Scientist: How does a binder grip a surface where exposed greasy side chains sit among charges of both signs? That is the problem on this ArsR/SmtB family metalloregulator from Alteromonadaceae.

The target is MKMQTEHFFRCLADPVRLNLVLLLMHNSNKGELCSCELAEVLNEKLSTVSRHLVLLRNKGIVKENRHELWLYYQMSDELPSWAQDILNSCYQGNQHRLLALPALFQGKGEQRLCS

The starting design, a 94-residue minibinder, is NKKKKKKKVKRKKKKAFKIIKKAIKQLKEKKKKGGDKEKLDAKIDKLRYFTGAIKMAKNEKELKEVLQDLLNYNKKNKVFSEDLLKKMIKVVKQ

Computed backbone of the complex, before any changes:
């Protein structure tokens, strides 16, 4: 399904969804983040974060990966170049929104998500 | 005795995770044997949501609430076999 430009902007016009995207972009070279890690870093309820992640996945902005007991998220690799460029510019201009960096050092052998 | 309470919560979480892991495996086997893929995938994904909710519970009260929500979900949607349900009920009651 082609991503409609209006739907892309509408989906990102929510502070929680924008922060989720920026956090996933910040962590992109370290792999994927689970929903409870995202909720913890953003200090949001898991139910709220999970609902927003489903919306982002349904719009093709993030992708969901399943590993045994856990749901993990990362930026979609199917984003059109115009959307990637917008997000990159937004990321560069909005670093201040990432007050707490994800404390994930991506050891792939680490399957525990306890804080 | 905060250290004892934290250790008890961690043990209960580990027991719950083992039960959920077995439940997911059983649901995946049903899917391979021709069960309704959409319904079984939804059950598996909901169990993964509950895994996250269990992980984030900060104390025994919050954990008990999450586990009770999971048991309530099971009443409507049947995600646990009889043996796994009995084990999960024991975890909640500890």
């Amino acid at each position: 399904m082609k991503m409609q430009t209006e739907h892309f902007f509408r989906c990102l016009a929510d502070p929680v969804r924008l922060n989720l995207v920026l956090l996933l972009m910040h962590n992109s070279n370290k792999g994927e983040l689970c929903s409870c890690e995202l909720a913890e870093v953003l200090n949001e309820k898991l139910s709220t974060v999970s609902r927003h992640l489903v919306l982002l996945r349904n719009k093709g902005i993030v992708k969901e990966n399943r590993h045994e007991l856990w749901l993990y998220y990362q930026m979609s690799d199917e984003l059109p170049s115009w959307a990637q460029d917008i997000l990159n510019s937004c990321y560069q201009g909005n670093q201040h929104r990432l007050l707490a960096l994800p404390a994930l050092f991506q050891g792939k052998g680490e399957q525990r998500l306890c804080s | 005795n905060k250290k004892k309470k934290k250790k008890k919560v961690k043990r209960k979480k580990k027991k719950a995770f083992k039960i959920i892991k077995k439940a997911i495996k059983q649901l995946k086997e049903k899917k391979k044997k021709g069960g309704d893929k959409e319904k079984l995938d939804a059950k598996i994904d909901k169990l993964r949501y509950f895994t996250g909710a269990i992980k984030m519970a900060k104390n025994e009260k919050e954990l008990k609430e999450v586990l009770q929500d999971l048991l309530n979900y099971n009443k409507k949607n049947k995600v646990f076999s009889e043996d796994l349900l009995k084990k999960m009920i024991k975890v909640v009651k500890q």

Colleague: Every structure and binding effect here is computed, not measured. The binder's first helix lays F17 on target W70, and I20, K21 and I24 on target L69. Its second helix runs from D45 and R48, beside target R66, to Y49 and M56, which touch the target's helices around L46 and C36.

Scientist: For the first trial, can I order the binder with K21Q, R48I and T51V without worrying about losing binding?

Colleague: No, predicted binding drops sharply, with no reliable docking. R48 had lain along target R66, L69, W70 and L71 and hydrogen-bonded to the E68 backbone. Isoleucine cannot make that bond, though the other substitutions, both beside target L69, may share the blame.

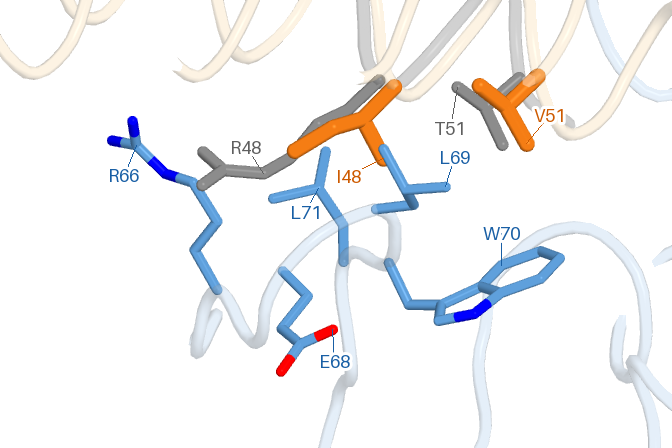
R48I and T51V near target R66 and E68 to L71, with old side chains gray, new ones orange and target residues blue. Only one of the repeated predictions is pictured each time, with dashes for its possible hydrogen bonds; some don't hold up in repeat predictions, and the text doesn't count them.

Scientist: What effect do F17Y, K21R, D45R and Y49F have on affinity?

Colleague: Predicted affinity decreases. Y17 adds contact with target L69, R21 pairs with target E68, and F49 keeps the tyrosine's partners. But R45 trades a salt bridge with target R66 for one with E64 and sits near the positive R57, a possible cost. Binder M56 also loses target E40.

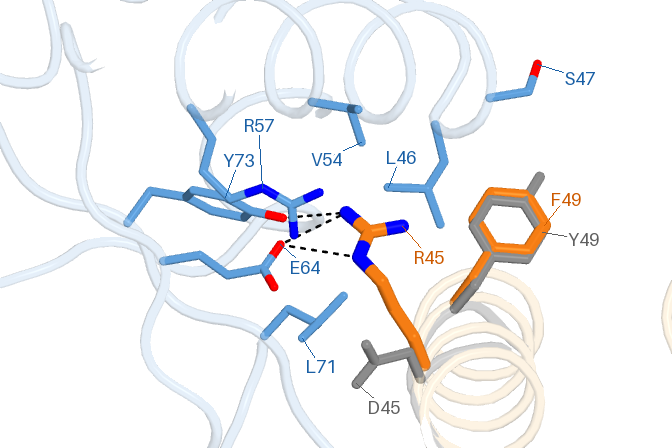
D45R and Y49F with target L46, S47, R57, E64 and Y73.

Scientist: Which way do I20M, K21R, Y49E and M56I shift affinity?

Colleague: Downward, by prediction. R21 again pairs with target E68, but M20 only grazes L69. E49 keeps just target S50, and the shorter, branched I56 just C36. Both leave target L46, so lost nonpolar packing is a plausible cause.

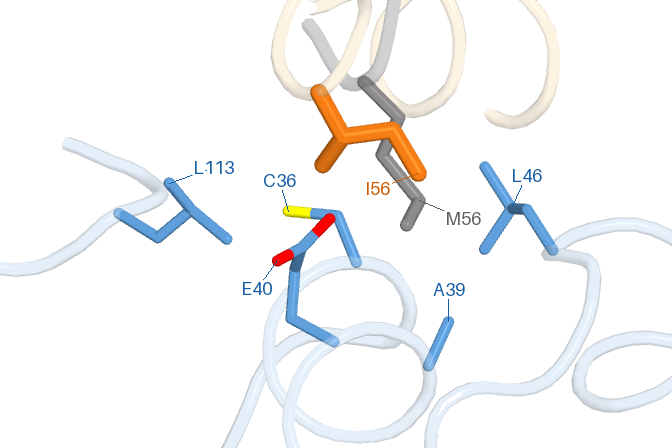
M56I with target C36, A39, E40 and L46.

Scientist: Does the variant with F17Y, K21Q, I24F and T51E enhance binding?

Colleague: No, predicted binding falls steeply and no dependable pose emerges. All these positions touched target L69 or W70. Glutamate at 51 would press a charge against those greasy side chains, which may be the trouble.

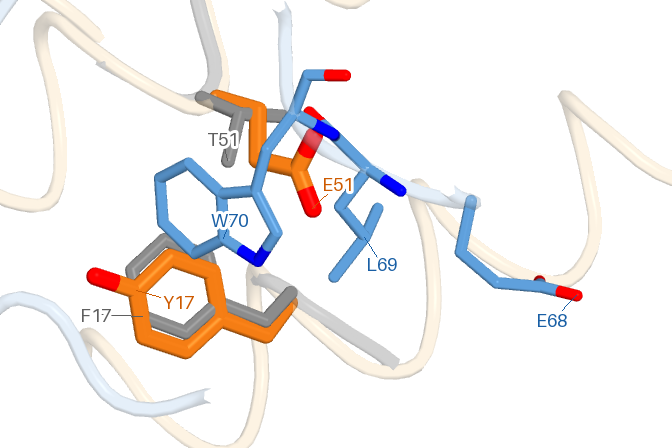
T51E and F17Y, laid onto the earlier pose, near target E68, L69 and W70.

Scientist: How do K21Q, D45S, T51R and G52L affect how favourable binding is?

Colleague: It is predicted to become far less favourable, with no clear placement. Serine gives up the salt bridge to target R66. Arginine and leucine may also crowd the space that the small T51 and G52 occupied beside target W70.

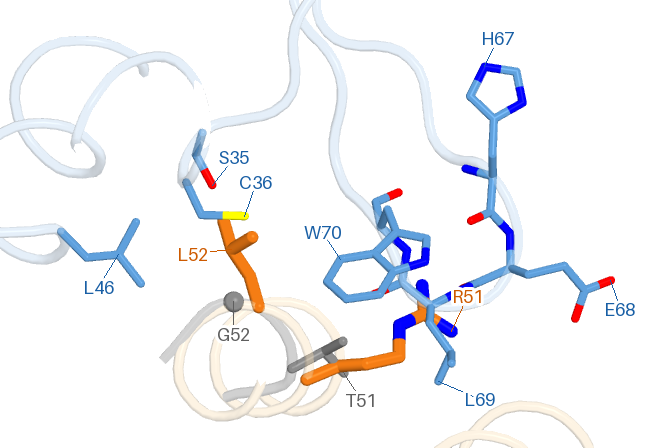
G52L and T51R, laid onto the earlier pose, near target C36, L46, L69 and W70.

Scientist: Can I safely order F17M, I20G, K21Q and K55E?

Colleague: No, expect much weaker binding, again without a trustworthy pose. The aromatic ring against target W70 goes, as does I20's side chain on L69, and the charge beside target W70, L113 and C114 reverses. Every K21Q variant so far has fared badly, but always with other substitutions.

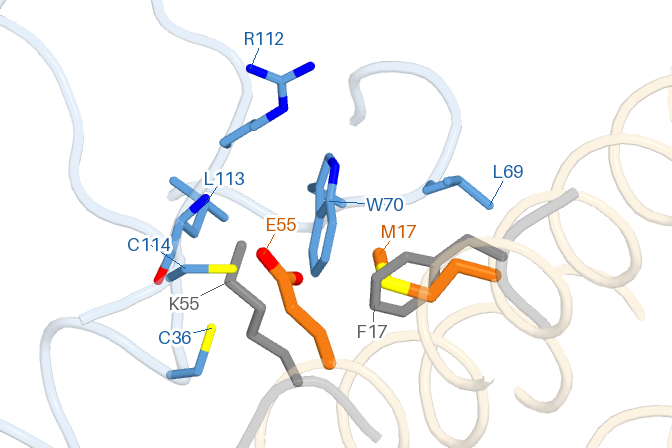
K55E and F17M, laid onto the earlier pose, near target L69, W70, L113 and C114.

Scientist: How would you assess K21R, I24W and K55A?

Colleague: Predicted affinity increases, making this the best design so far. R21 keeps target L69 and adds the E68 salt bridge, while W24 covers both residues. A55 still touches target W70 but gives up L113 and C114, and binder R48 slips off W70. The new bridge may help, although it also appeared in two weaker variants.

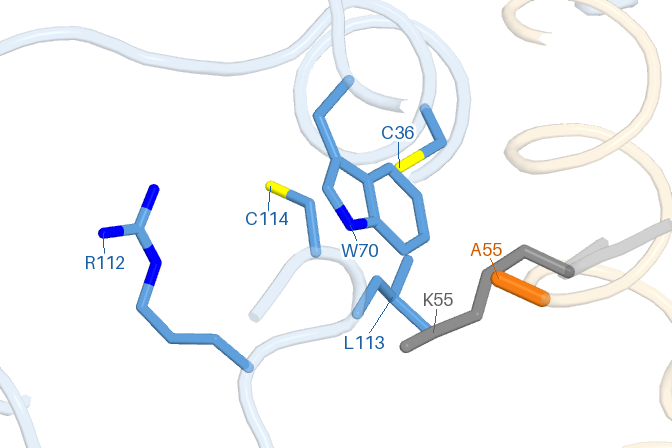
K55A with target W70, L113 and C114.

Scientist: Building on that, where do Y49K, T51M and A53P take affinity?

Colleague: Steeply downward, in the prediction. M51 keeps target L69 and W70, and P53 meets L46, but K49 loses the tyrosine's hold on target L46, S47 and S50. Proline may also distort the helix, and binder D45 loses its bridge to target R66.

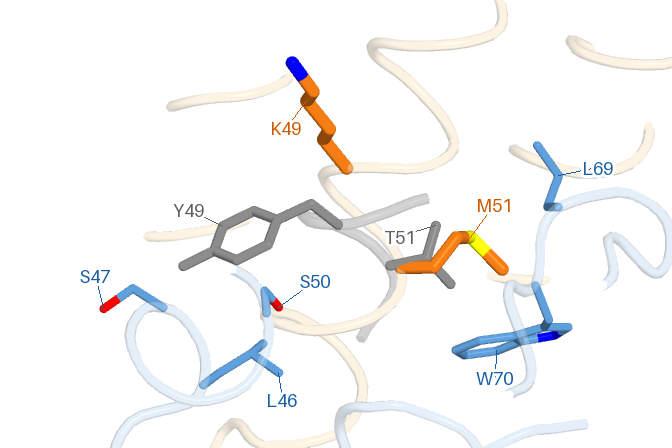
T51M and Y49K with target L46, S47, S50, L69 and W70.

Scientist: Do L47F, R48D and Y49F strengthen binding?

Colleague: No, they greatly reduce modelled binding, and the binder sits differently. D48 pairs with target R57 instead of lying along R66, L69 and L71. F49 shifts to target S50, R51 and V54, while F47 finds no lasting partner. Y49F left the pose intact earlier, so I suspect the charge reversal.

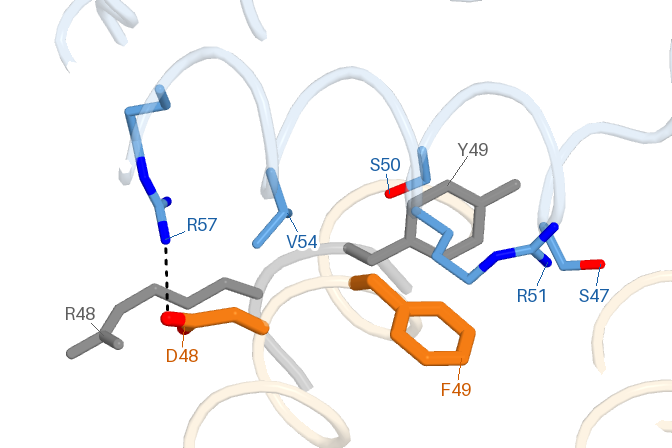
R48D and Y49F, with the old binder laid onto the new pose, near target S50, R51, V54 and R57.

Scientist: What happens to the favourability of binding with K2L, W24I, T51S and G52S?

Colleague: It is predicted to go up, and this becomes the best design so far. Where glycine only brushed the target, S52 hydrogen-bonds to S35 and nestles against C36 and L46. S51 keeps target L69 and W70, and binder F17 now touches both. The restored I24 holds target L69 but not E68, and position 2 makes no stable contact. S52 is an appealing explanation, but it is not tested alone.

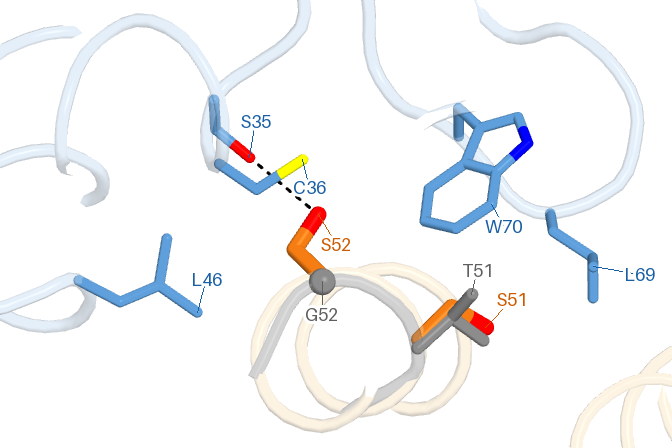
G52S and T51S with target S35, C36, L46, L69 and W70.

Scientist: From that design, can I order K10N, F17Y, S52E and M56E without losing binding?

Colleague: No, binding likely drops a long way, and the docking is uncertain. K10 hardly reached target Q111, but S52 and M56 both rested on target C36 and L46. Two carboxylates would probably be costly to bury there.

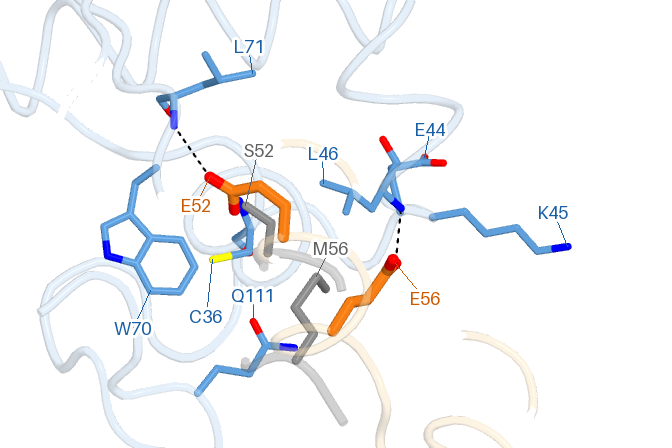
S52E and M56E near target C36, E44 and L46.

Scientist: What is the effect of R21L, D45S, R48F and Y49W?

Colleague: Predicted affinity decreases greatly. L21 loses the salt bridge to target E68, and S45 offers R66 only a hydrogen bond. F48 fills much of the arginine's site but cannot bond to the target's E68 backbone, while W49 keeps only L46. Greasy contact apparently does not make up for these losses.

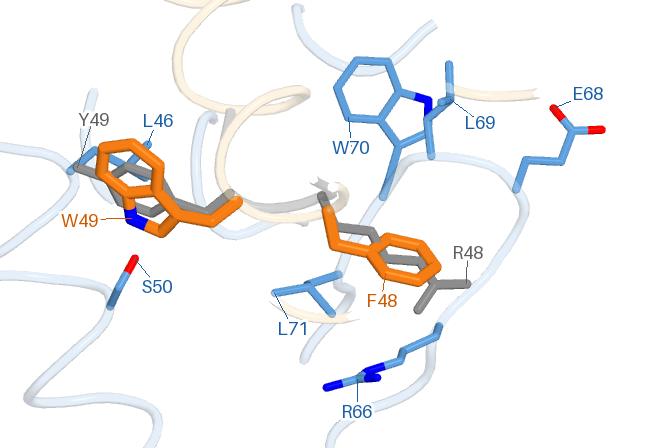
R48F and Y49W with target L46, S50, R66 and E68 to L71.

Scientist: In which direction do R21A, R48N, Y49L and M56F move affinity?

Colleague: Far downward, by prediction, with no settled pose. Alanine cannot bridge to target E68, asparagine lacks arginine's reach, and the side chains on target L46 change shape. Any of these could matter.

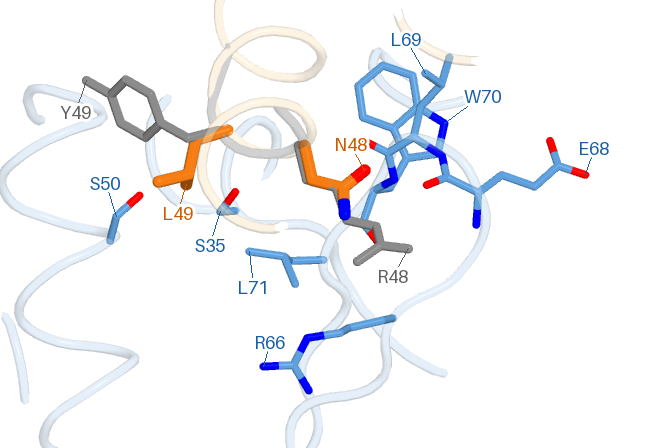
Y49L and R48N, laid onto the earlier pose, near target S50, R66, E68 and L71.

Scientist: Is binding enhanced by K10M, F17E, R48A and M56R?

Colleague: No, it is predicted to be much weaker, and the binder cannot be placed reliably. Charges replace F17 on target L69 and W70, and M56 on C36, A39 and L46. Alanine also strips away R48's reach, so several anchors probably fail together.

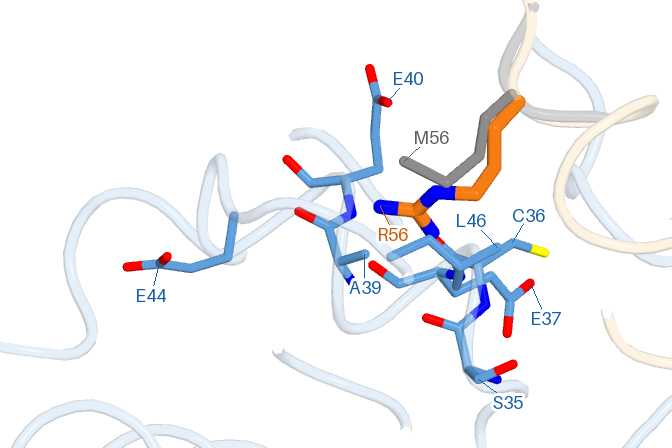
M56R, laid onto the earlier pose, near target C36, A39, E40 and L46.

Scientist: How favourable is binding with I20G, A53D and M56Y?

Colleague: Far less so in the prediction, which offers no convincing arrangement. Glycine removes packing on target L69, and aspartate puts charge near L46. A rigid tyrosine may also fit poorly where the flexible methionine lay.

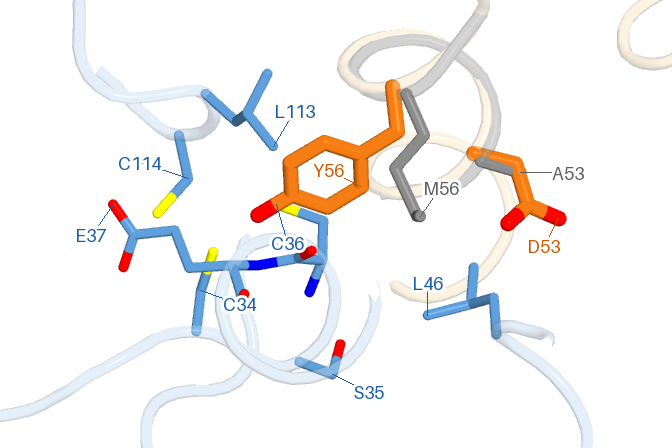
M56Y and A53D, laid onto the earlier pose, near target S35, C36 and L46.

Scientist: Can I order R21L, D45E and S51T and expect to keep binding?

Colleague: No, binding likely drops. L21 touches target E68 without a salt bridge, and the longer E45 leaves R66 for R57. T51 keeps serine's partners, but binder S52 loses target C36. The disrupted charge pairs may explain the decline.

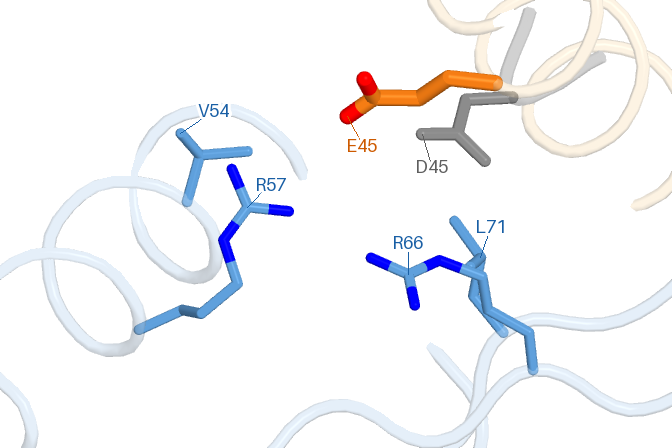
D45E with target R57 and R66.

Scientist: How does affinity respond to I24H, D45E, R48Q and K58R?

Colleague: Predicted affinity decreases. H24 leaves target L69 for E68, and loop position 58 stays out of steady contact. Yet E45 bridges both target R57 and R66, Q48 bonds to the target backbone at H67 and W70, and binder D41 gains a bridge to R66. The contacts do not readily explain this loss.

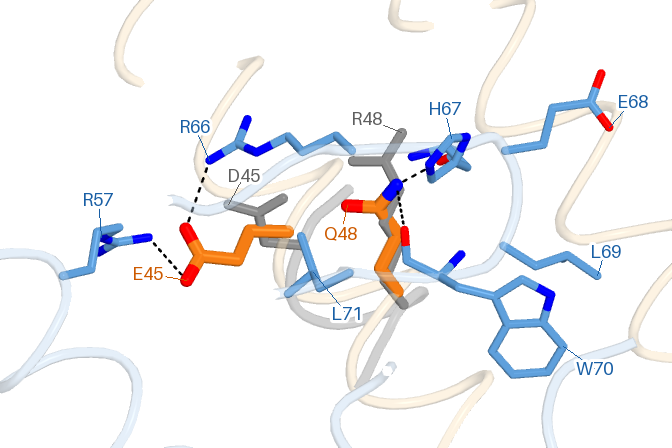
R48Q and D45E with target R57, R66, H67 and W70.

Scientist: Which design comes out best overall?

Colleague: The one from the tenth trial, which carries K2L, K21R, T51S, G52S and K55A relative to the start. It has a confident modelled interface and better predicted binding than the starting design.

Its sequence is NLKKKKKKVKRKKKKAFKIIRKAIKQLKEKKKKGGDKEKLDAKIDKLRYFSSAIAMAKNEKELKEVLQDLLNYNKKNKVFSEDLLKKMIKVVKQ

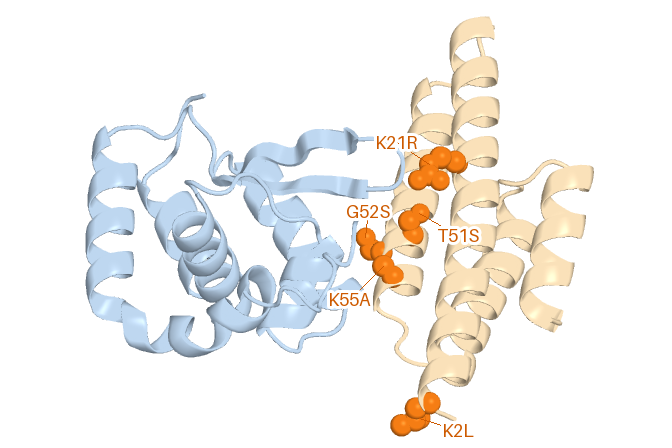
The final complex, with the target pale blue, the binder pale orange and side chains that differ from the start as orange spheres.

Scientist: So what does this target want from a binder?

Colleague: Substitutions always came in groups, so individual roles are inferences. The predictions favor covering target L69 and W70 with nonpolar side chains, namely F17, I20 and I24, with small residues at binder positions 51 and 55. Around that patch they favor arginine at 21 for target E68, aspartate at 45 for target R66, and the long R48 bonding to the E68 backbone.

On the target's helices, they favor Y49 across L46, S47 and S50, a small hydroxyl at 52 for S35, and flexible M56 on C36, A39 and L46. They argue against charges on the greasy patches, bulk at 52, proline in the second helix, and giving up R48, even when the replacement makes new contacts.